# Changes to a minibinder against CheW

The target was the chemotaxis protein CheW from Alteromonadales.

Target sequence: MSESGALIKEIEDDSVWLQYLTFHLDSDILGVELKEIKEVLEVKELTILPRTPDYMRGVTNLRGQLIPVIDLKSKFGMGLTEFTIDTCVIIVEITVNDEIMSVGALVDSVRGVVEFTQSAIDPAPKMGSSIDVRFILGMGKHDNEFFSILDIPALFTIEELSAGEAMGPVSSQIN

Starting binder sequence: QEEEEEEEAFRAYQSFFREFRKIYLYAKKNGLPEFLEFFRRIRFRFLRRYLRFFLRYRRRRRQ

In silico complex, binder last:
């Protein structure tokens, strides 16, 4: 059973194509595996959460669910994200204690979707980035540009994921 | 057979994103605001449609 599981895992890694949404934080290019993404939103309005760290930019409403929005650049010590025509929120889903929780990642801009096999992903090099390597699964290359692949489950804390629930649902927003 | 069609759809979306990114960056660099909003909206719409396609048909195969 365990030996069969190991062989199956190795075969799946070689034959499985993984898709990544790539985006910018300043001049850095990062990627998130598409299976972890629920939605990509334009930045419209964020409801500010009192008494939260500066990287907690507020909450957004997705189909009646309040989702906390976390500024990735701020979380990585790169400064606060400036809102522009390109600014986006990437909504991801994370399973914690058998519950699916959603969080929004605020980013400078979205590039597109790329595809790799897992065996084609290089180890994450130290590139003088302020991004903690604990959050990096590896490096991909597309069009002669490298991008760092984020480990979404390792990136967010339970407190950050729960921030929207602490405010409770807003029943008066039903239209 | 079904995976082949999905792979072709993915490549079409990937090629579209690449080409429209070039057009968008050109418009942004040259100060063409009318085209910026148009291309951004189109690019964003196709991205969201592909994400919905992926969530419906490919995400559930990943364990």
């Amino acid at each position: 059973m365990s030996e069969s599981g190991a062989l199956i895992k190795e075969i799946e890694d070689d034959s499985v194509w993984l898709q990544y949404l790539t985006f910018h934080l300043d001049s850095d290019i990062l990627g998130v595996e598409l299976k972890e993404i629920k939605e990509v939103l334009e930045v419209k309005e964020l409801t500010i959460l009192p008494r939260t760290p500066d990287y907690m930019r507020g909450v957004t409403n997705l189909r009646g669910q309040l989702i906390p929005v976390i500024d990735l650049k701020s979380k990585f010590g790169m400064g606060l994200t400036e809102f522009t025509i390109d600014t986006c929120v990437i909504i991801v889903e994370i399973t914690v204690n058998d519950e699916i929780m959603s969080v929004g990642a605020l980013v400078d801009s979205v590039r597109g979707v790329v595809e790799f096999t897992q065996s084609a992903i290089d180890p994450a090099p130290k590139m003088g980035s302020s991004i903690d390597v604990r959050f990096i699964l590896g490096m991909g290359k597309h069009d002669n540009e490298f991008f760092s692949i984020l480990d979404i489950p390792a990136l967010f804390t339970i407190e950050e994921l729960s921030a929207g629930e602490a405010m409770g649902p807003v029943s008066s927003q039903i239209n | 057979q079904e995976e082949e069609e999905e792979e072709e759809a993915f490549r079409a979306y990937q090629s579209f994103f690449r080409e429209f990114r070039k057009i968008y960056l050109y418009a942004k660099k040259n100060g063409l605001p009318e085209f910026l909003e148009f291309f951004r909206r189109i690019r964003f719409r196709f991205l969201r449609r592909y994400l919905r396609f992926f969530l419906r048909y490919r995400r559930r195969r990943r364990q």

Every structure here was predicted, and every binding outcome was computed from those structures rather than measured.

## Lysine in place of Tyr24, tyrosine in place of Glu37, alanine in place of Arg43

The binder's Tyr24 had packed against and hydrogen-bonded to target Asp86, Glu37 had grazed target Ile85, and Arg43 had hydrogen-bonded to the target backbone at Val110 and Arg111. Together, the changes made the binder a worse predicted partner for CheW. No reliable pose emerged to explain why, and the starting design remained the current lead.

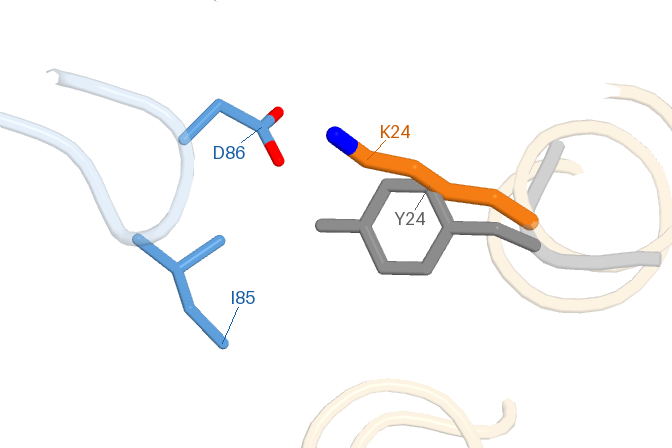
Lysine (orange) in place of Tyr24 (gray), overlaid on the earlier pose beside target Ile85 and Asp86 (blue). Only one of the repeated predictions is pictured each time, with dashes for its possible hydrogen bonds; the description keeps to bonds found in a majority of the models.

## Lysine in place of Glu37, histidine in place of Arg43, asparagine in place of Arg48

Binder Glu37 had grazed target Ile85, Arg43 had bonded to the target backbone, and Arg48 had formed a salt bridge with target Glu39. Judged against the current lead, this candidate's predicted hold was firmer, and it became the lead.

Lys37 packed against target Ile85, His43 only brushed target Val110 and Arg111, and Asn48 lay against target Glu39 while hydrogen-bonding to the backbone of Val40. Binder Arg40 gained a backbone bond to target Thr87, and Arg41 a salt bridge with target Glu42. These links may have outweighed some lost packing, though no single change could be credited.

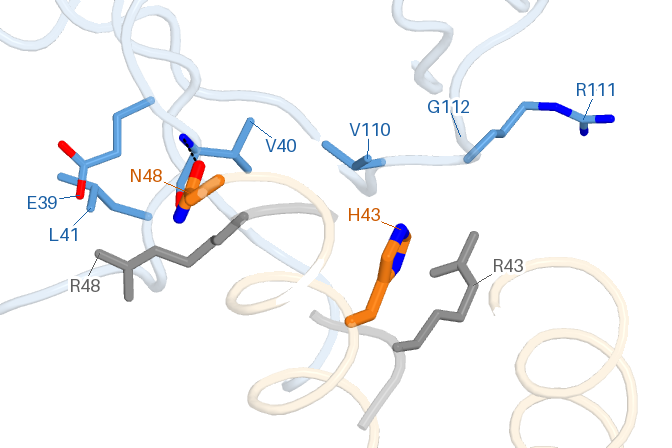
Asparagine in place of Arg48 and histidine in place of Arg43, with target Glu39, Val40, Val110 and Arg111.

## Tyrosine in place of Phe54

Binder Phe54 had rested on target Gln19, Leu34 and Lys35. Set against the current lead, the tyrosine candidate proved superior in computed binding and was kept. Its contacts were the same, though the added hydroxyl may have suited the polar surroundings while the ring still covered the leucine.

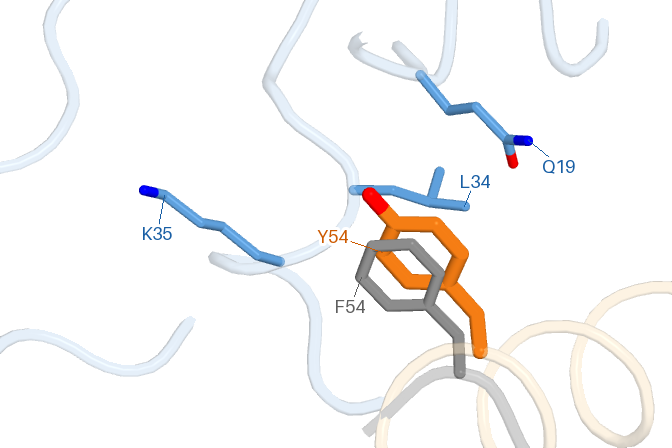
Tyrosine in place of Phe54, with target Gln19, Leu34 and Lys35.

## Alanine in place of Tyr50, methionine in place of Tyr54

Both binder tyrosines had packed against target Gln19 and Leu34, with Tyr50 hydrogen-bonding to the glutamine and Tyr54 also reaching target Lys35. The pair of changes worsened predicted binding and was dropped. Ala50 made no lasting contact, and Met54 no longer reached Lys35, suggesting that this patch preferred broad aromatic cover.

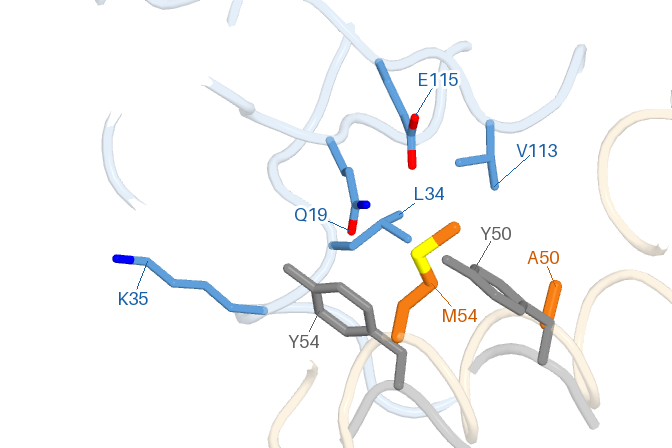
Methionine in place of Tyr54 and alanine in place of Tyr50, with target Gln19, Leu34 and Lys35.

## Phenylalanine in place of Tyr13, tyrosine in place of Arg58

Binder Tyr13 had leaned on target Val113, while Arg58 had no stable partner. The candidate's modelled grip was looser than before, so the lead stood. Tyr58 met target Lys35, but Phe13 lost Val113, and binder Tyr50 stopped packing against target Gln19. The new contact apparently did not repay those losses.

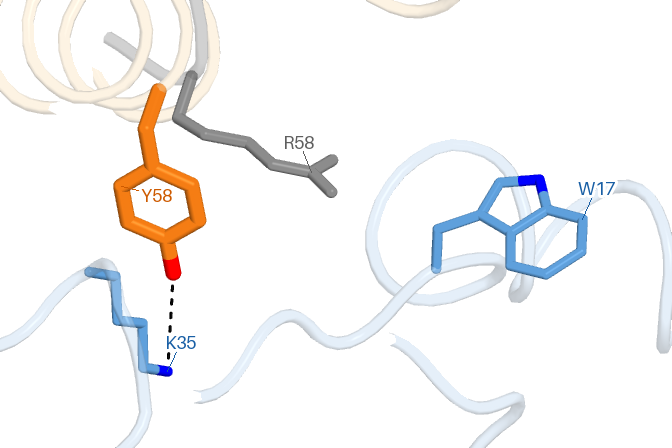
Tyrosine in place of Arg58, with target Trp17 and Lys35.

## Methionine in place of Arg41, lysine in place of Phe44, glutamate in place of Asn48

Binder Arg41 had lightly touched target Glu42, Phe44 had covered target Val40, Leu41, Glu42 and Cys88, and Asn48 had engaged target Glu39 and the Val40 backbone. Predicted binding deteriorated sharply, and the changes were discarded. There was no dependable pose, but placing a charge on a largely nonpolar patch, and an acid beside Glu39, could both have been costly.

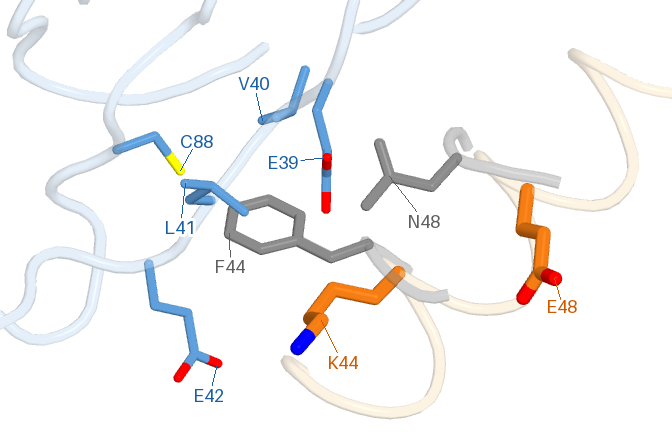
Lysine in place of Phe44 and glutamate in place of Asn48, with target Glu39 to Glu42 and Cys88.

## Aspartate in place of Glu6, leucine in place of Tyr13

Binder Glu6 had skimmed target Gln19, and Tyr13 had packed against target Val113. The changes made the candidate bind worse in the prediction, and neither was kept. Neither new residue held a contact, and binder Phe17 came off target Arg111. Like phenylalanine, leucine may have lacked the reach of Tyr13.

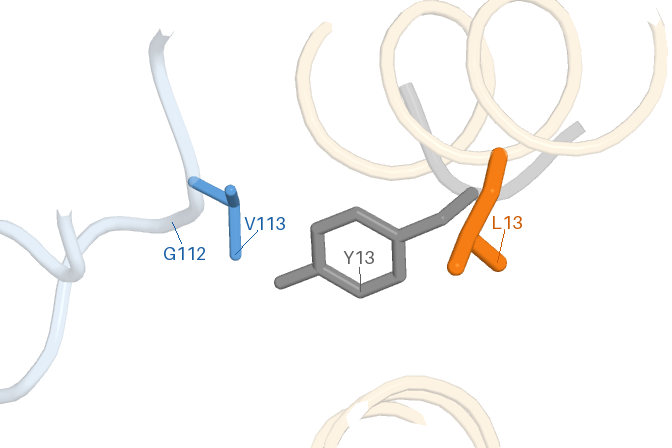
Leucine in place of Tyr13, with target Gly112 and Val113.

## Lysine in place of Tyr24

Binder Tyr24 had hydrogen-bonded to target Asp86. With lysine as the only change, the computed hold was looser than that of the current lead, which stayed.

Lys24 formed a salt bridge with Asp86, but binder Gln14 lost its backbone bond to target Val113. Binder Leu55 also left target Lys35, while Arg62 brought a like charge near it. A flexible, probably exposed ion pair seemed a poor substitute for the rigid ring and its hydrogen bond.

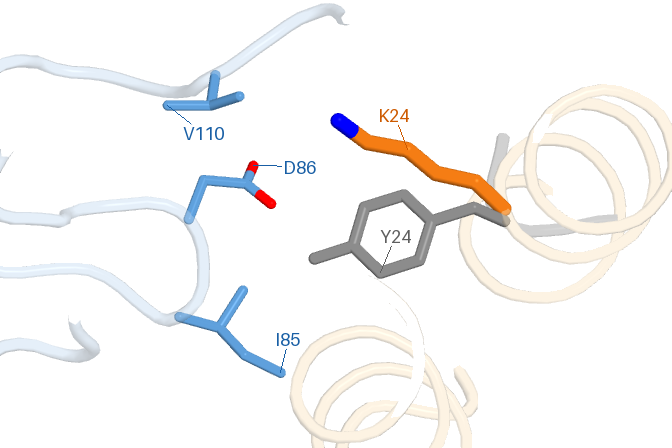
Lysine in place of Tyr24, with target Ile85, Asp86 and Val110.

## Tyrosine in place of Lys28, serine in place of Phe44, threonine in place of Asn48

Binder Lys28 had paired with target Asp86, Phe44 had covered the target patch around Val40 and Cys88, and Asn48 had bonded to the Val40 backbone. Beside the current lead, the candidate's predicted binding was far inferior, and it was set aside. Its pose was too uncertain to read, although serine would plausibly have left that patch uncovered.

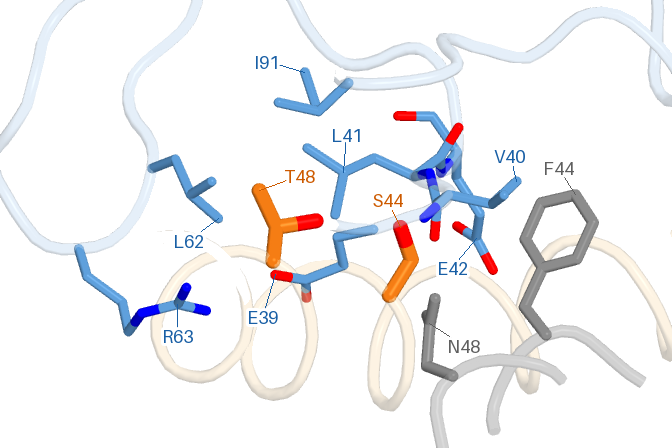
Serine in place of Phe44 and threonine in place of Asn48, overlaid on the earlier pose near target Glu39 to Glu42.

## Asparagine in place of Leu25, methionine in place of Leu36

Binder Leu25 had made no persistent target contact, and Leu36 had rested on target Ile85. The pair improved predicted binding and was carried forward. Asn25 stayed unengaged, Met36 kept the Ile85 contact, and binder Arg21 no longer sat close to the like charge of target Arg111. The contacts did not clearly explain the gain.

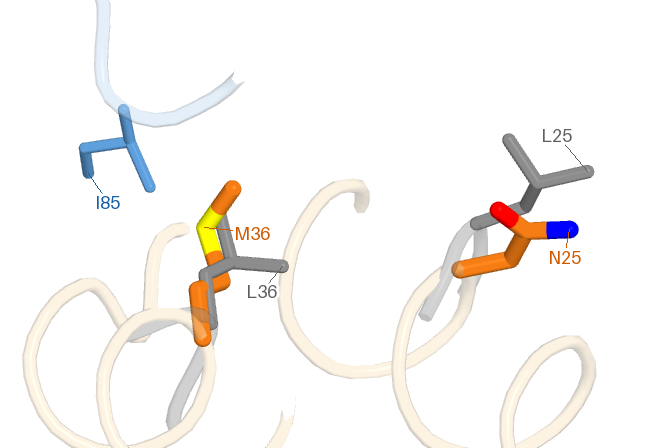
Methionine in place of Leu36 and asparagine in place of Leu25, with target Ile85.

## Isoleucine in place of Lys37, aspartate in place of Asn48, methionine in place of Leu55

Binder Lys37 had brushed target Ile85, Asn48 had engaged target Glu39 and the Val40 backbone, and Leu55 had lain against target Lys35. The expected grip was much looser than before, and the lead was unchanged. No trustworthy pose resulted. Aspartate was one suspect, since its side chain cannot donate a hydrogen bond as asparagine does and might repel Glu39.

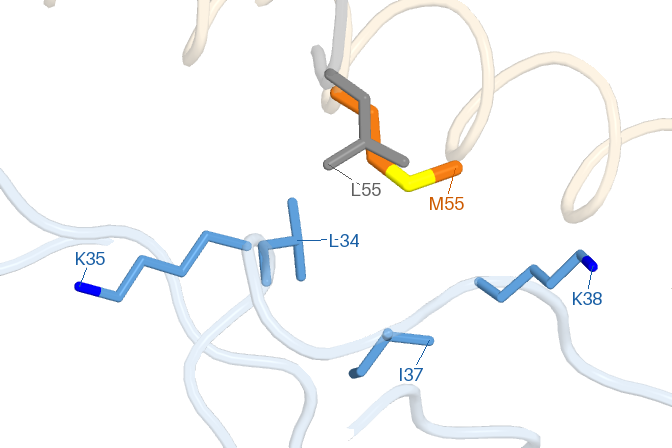
Methionine in place of Leu55, overlaid on the earlier pose near target Leu34, Lys35, Ile37 and Lys38.

## Leucine in place of Phe17

Binder Phe17 had packed against target Arg111 and Gly112. With leucine, modelled binding improved, giving a new lead. Leu17 scarcely touched those residues, but binder Arg21 gained a hydrogen bond to the Arg111 backbone despite their like charges. The smaller side chain may have made room for that approach.

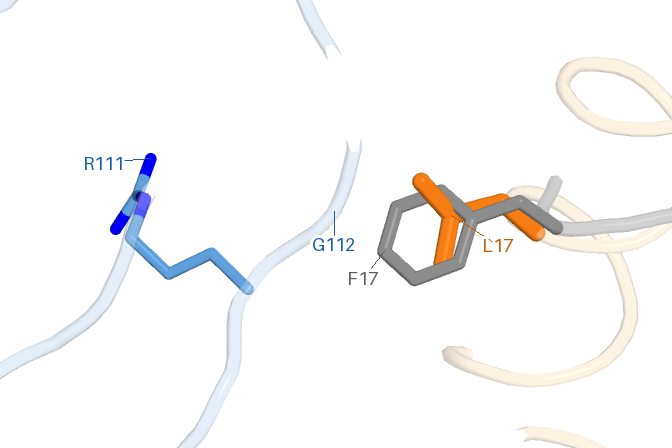
Leucine in place of Phe17, with target Arg111 and Gly112.

## Glutamine in place of Glu2

Binder Glu2 had no regular contact with the target. The candidate was predicted to bind about the same, so the current lead stayed. Gln2 was equally unengaged, and its distance from the interface probably made the charge unimportant.

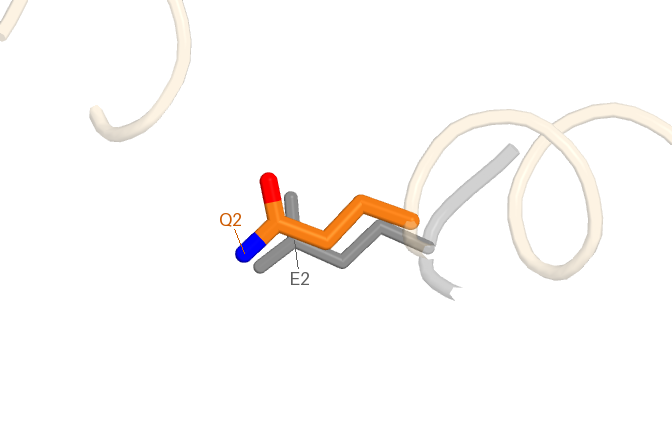
Glutamine in place of Glu2, with no target residue near enough to draw.

## Isoleucine in place of Leu17, lysine in place of Tyr24, tryptophan in place of Phe44

Binder Leu17 had grazed target Arg111 and Gly112, Tyr24 had bonded to target Asp86, and Phe44 had covered target Val40 to Glu42 and Cys88. Judged against the current lead, the predicted hold was far looser, and the candidate was dropped.

Trp44 extended onto target Asp86 and Thr87, Lys24 paired with Asp86, and Ile17 just brushed Arg111. Salt bridges from binder Lys28 to Asp86 and binder Arg41 to Glu42 disappeared. Lys24 had been unfavorable alone and probably contributed, but the effects could not be separated.

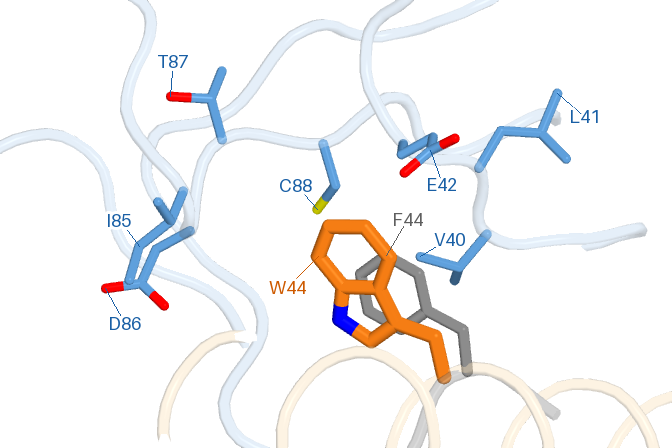
Tryptophan in place of Phe44, with target Val40 to Glu42 and Ile85 to Cys88.

## Aspartate in place of Glu6, leucine in place of Tyr13, glutamate in place of Arg58

In the current lead, Glu6 had hydrogen-bonded to target Gln19 near the like-charged Glu115, Tyr13 had rested on target Val113, and Arg58 had bonded to the backbone of target Trp17. The candidate's computed binding was far inferior, and it was not kept. All those contacts vanished, as did binder Phe10's packing against Glu115 and binder Arg21's backbone bond. The losses probably compounded one another.

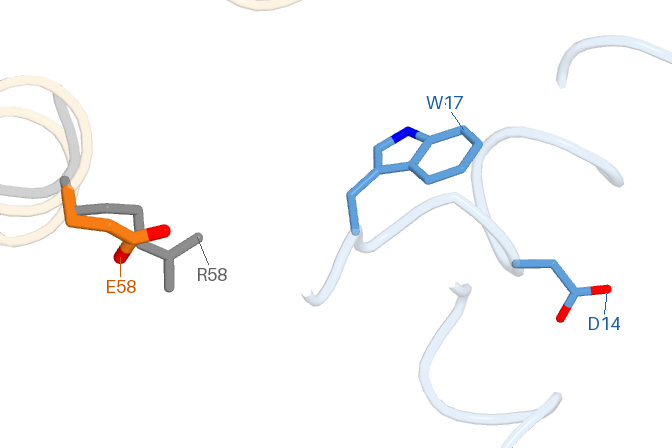
Glutamate in place of Arg58, with target Asp14 and Trp17.

## Glutamine in place of Glu2, tryptophan in place of Phe44, alanine in place of Tyr57

Of these binder residues, only Phe44 had steadily touched the target, at Val40 to Glu42 and Cys88. The combination improved predicted binding and became the current lead.

Trp44 gave up target Leu41 but added Asp86 and Thr87. Binder Arg40 replaced Lys28 as the salt-bridge partner of Asp86, and binder Asn48 packed against target Val40. The larger ring plausibly helped, but it was never tested alone, and its earlier appearance suggested that any benefit depended on the accompanying changes.

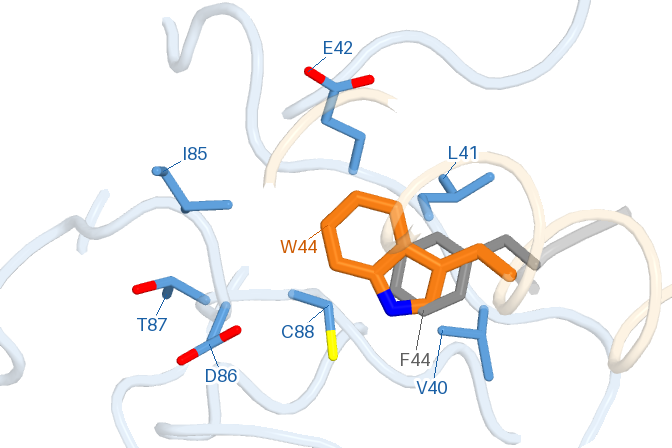
Tryptophan in place of Phe44, with target Val40, Glu42, Asp86, Thr87 and Cys88.

## Glutamine in place of Leu51

Binder Leu51 had nestled against target Leu34, Ile37 and Glu39. The candidate's predicted grip was far looser than before, so leucine stayed. Gln51 kept the Leu34 contact and hydrogen-bonded to the Ile37 backbone, but lost the other packing. That bond probably could not pay for stripping water from an amide in a hydrophobic site.

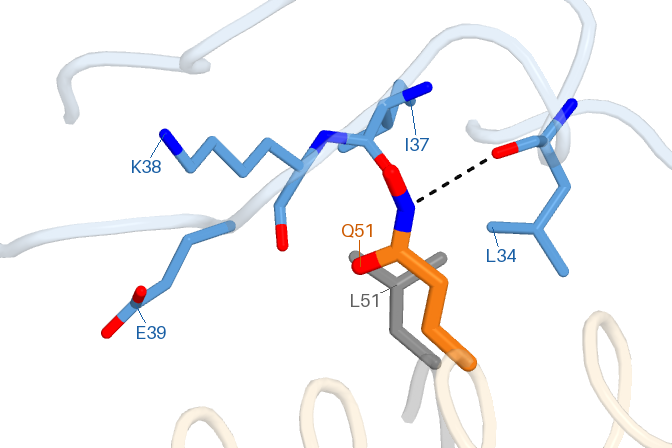
Glutamine in place of Leu51, with target Leu34, Ile37, Lys38 and Glu39.

## Methionine in place of Phe10, valine in place of Pro33

Binder Phe10 had lain against target Gln19 and Glu115, and Pro33 had skimmed target Ile85. Predicted binding held about steady, and the lead was retained. Met10 and Val33 reproduced those contacts, suggesting that position 10 did not require a ring.

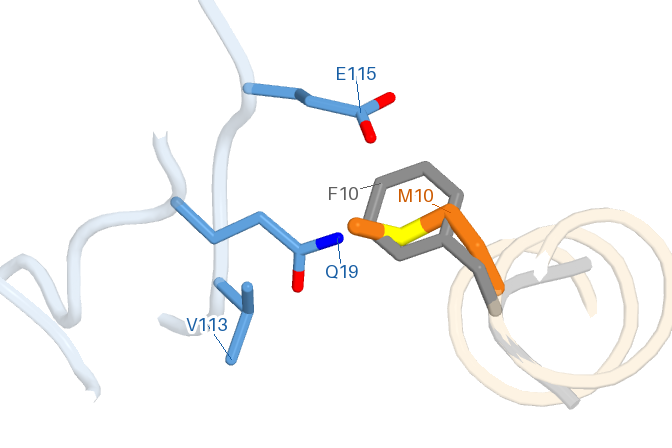
Methionine in place of Phe10, with target Gln19, Val113 and Glu115.

## The changes carried forward

The best design was the candidate that introduced Gln2, Trp44 and Ala57, having inherited Leu17, Asn25, Met36, Lys37, His43, Asn48 and Tyr54. Its predicted binding was far better than the starting design's, and its interface was modelled with confidence.

Final binder sequence: QQEEEEEEAFRAYQSFLREFRKIYNYAKKNGLPEFMKFFRRIHWRFLNRYLRFYLRARRRRRQ

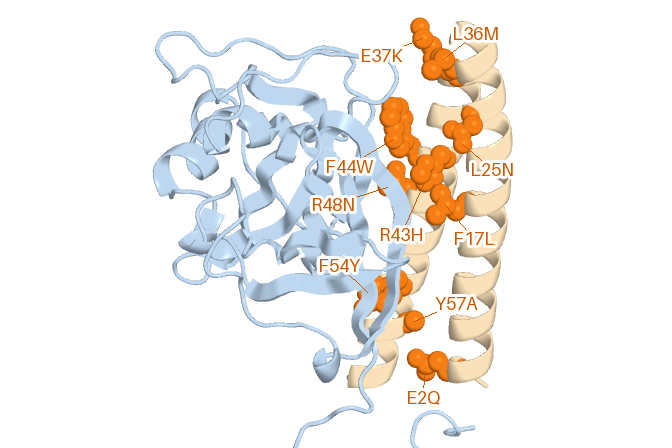
The final complex, with the target pale blue, the binder pale orange and side chains that differ from the start as orange spheres.

The predictions favored a hydrophobic face on the binder's second helix. It had a large aromatic at position 44 over target Val40 and Cys88, leucine at 51 against target Leu34 and Ile37, and tyrosines at 50 and 54 beside target Gln19 and Leu34. Binder Leu47, never varied, rested on target Leu21 and Val40.

Around that face, they favored a neutral amide at binder position 48 for the target's Val40 backbone, and tyrosines at 13 and 24 for target Val113 and Asp86. Leucine was preferred to phenylalanine at 17. Binder Arg40 and Arg41 supplied positive charges for target Asp86 and Glu42.

The clearest things to avoid were glutamine at 51 and lysine at 24, each of which weakened predicted binding despite forming a new polar contact. Less certainly, because they came with other changes, the predictions also disfavored small or charged residues at 44, acids at 48, and the loss of Tyr13 or the rings at 50 and 54.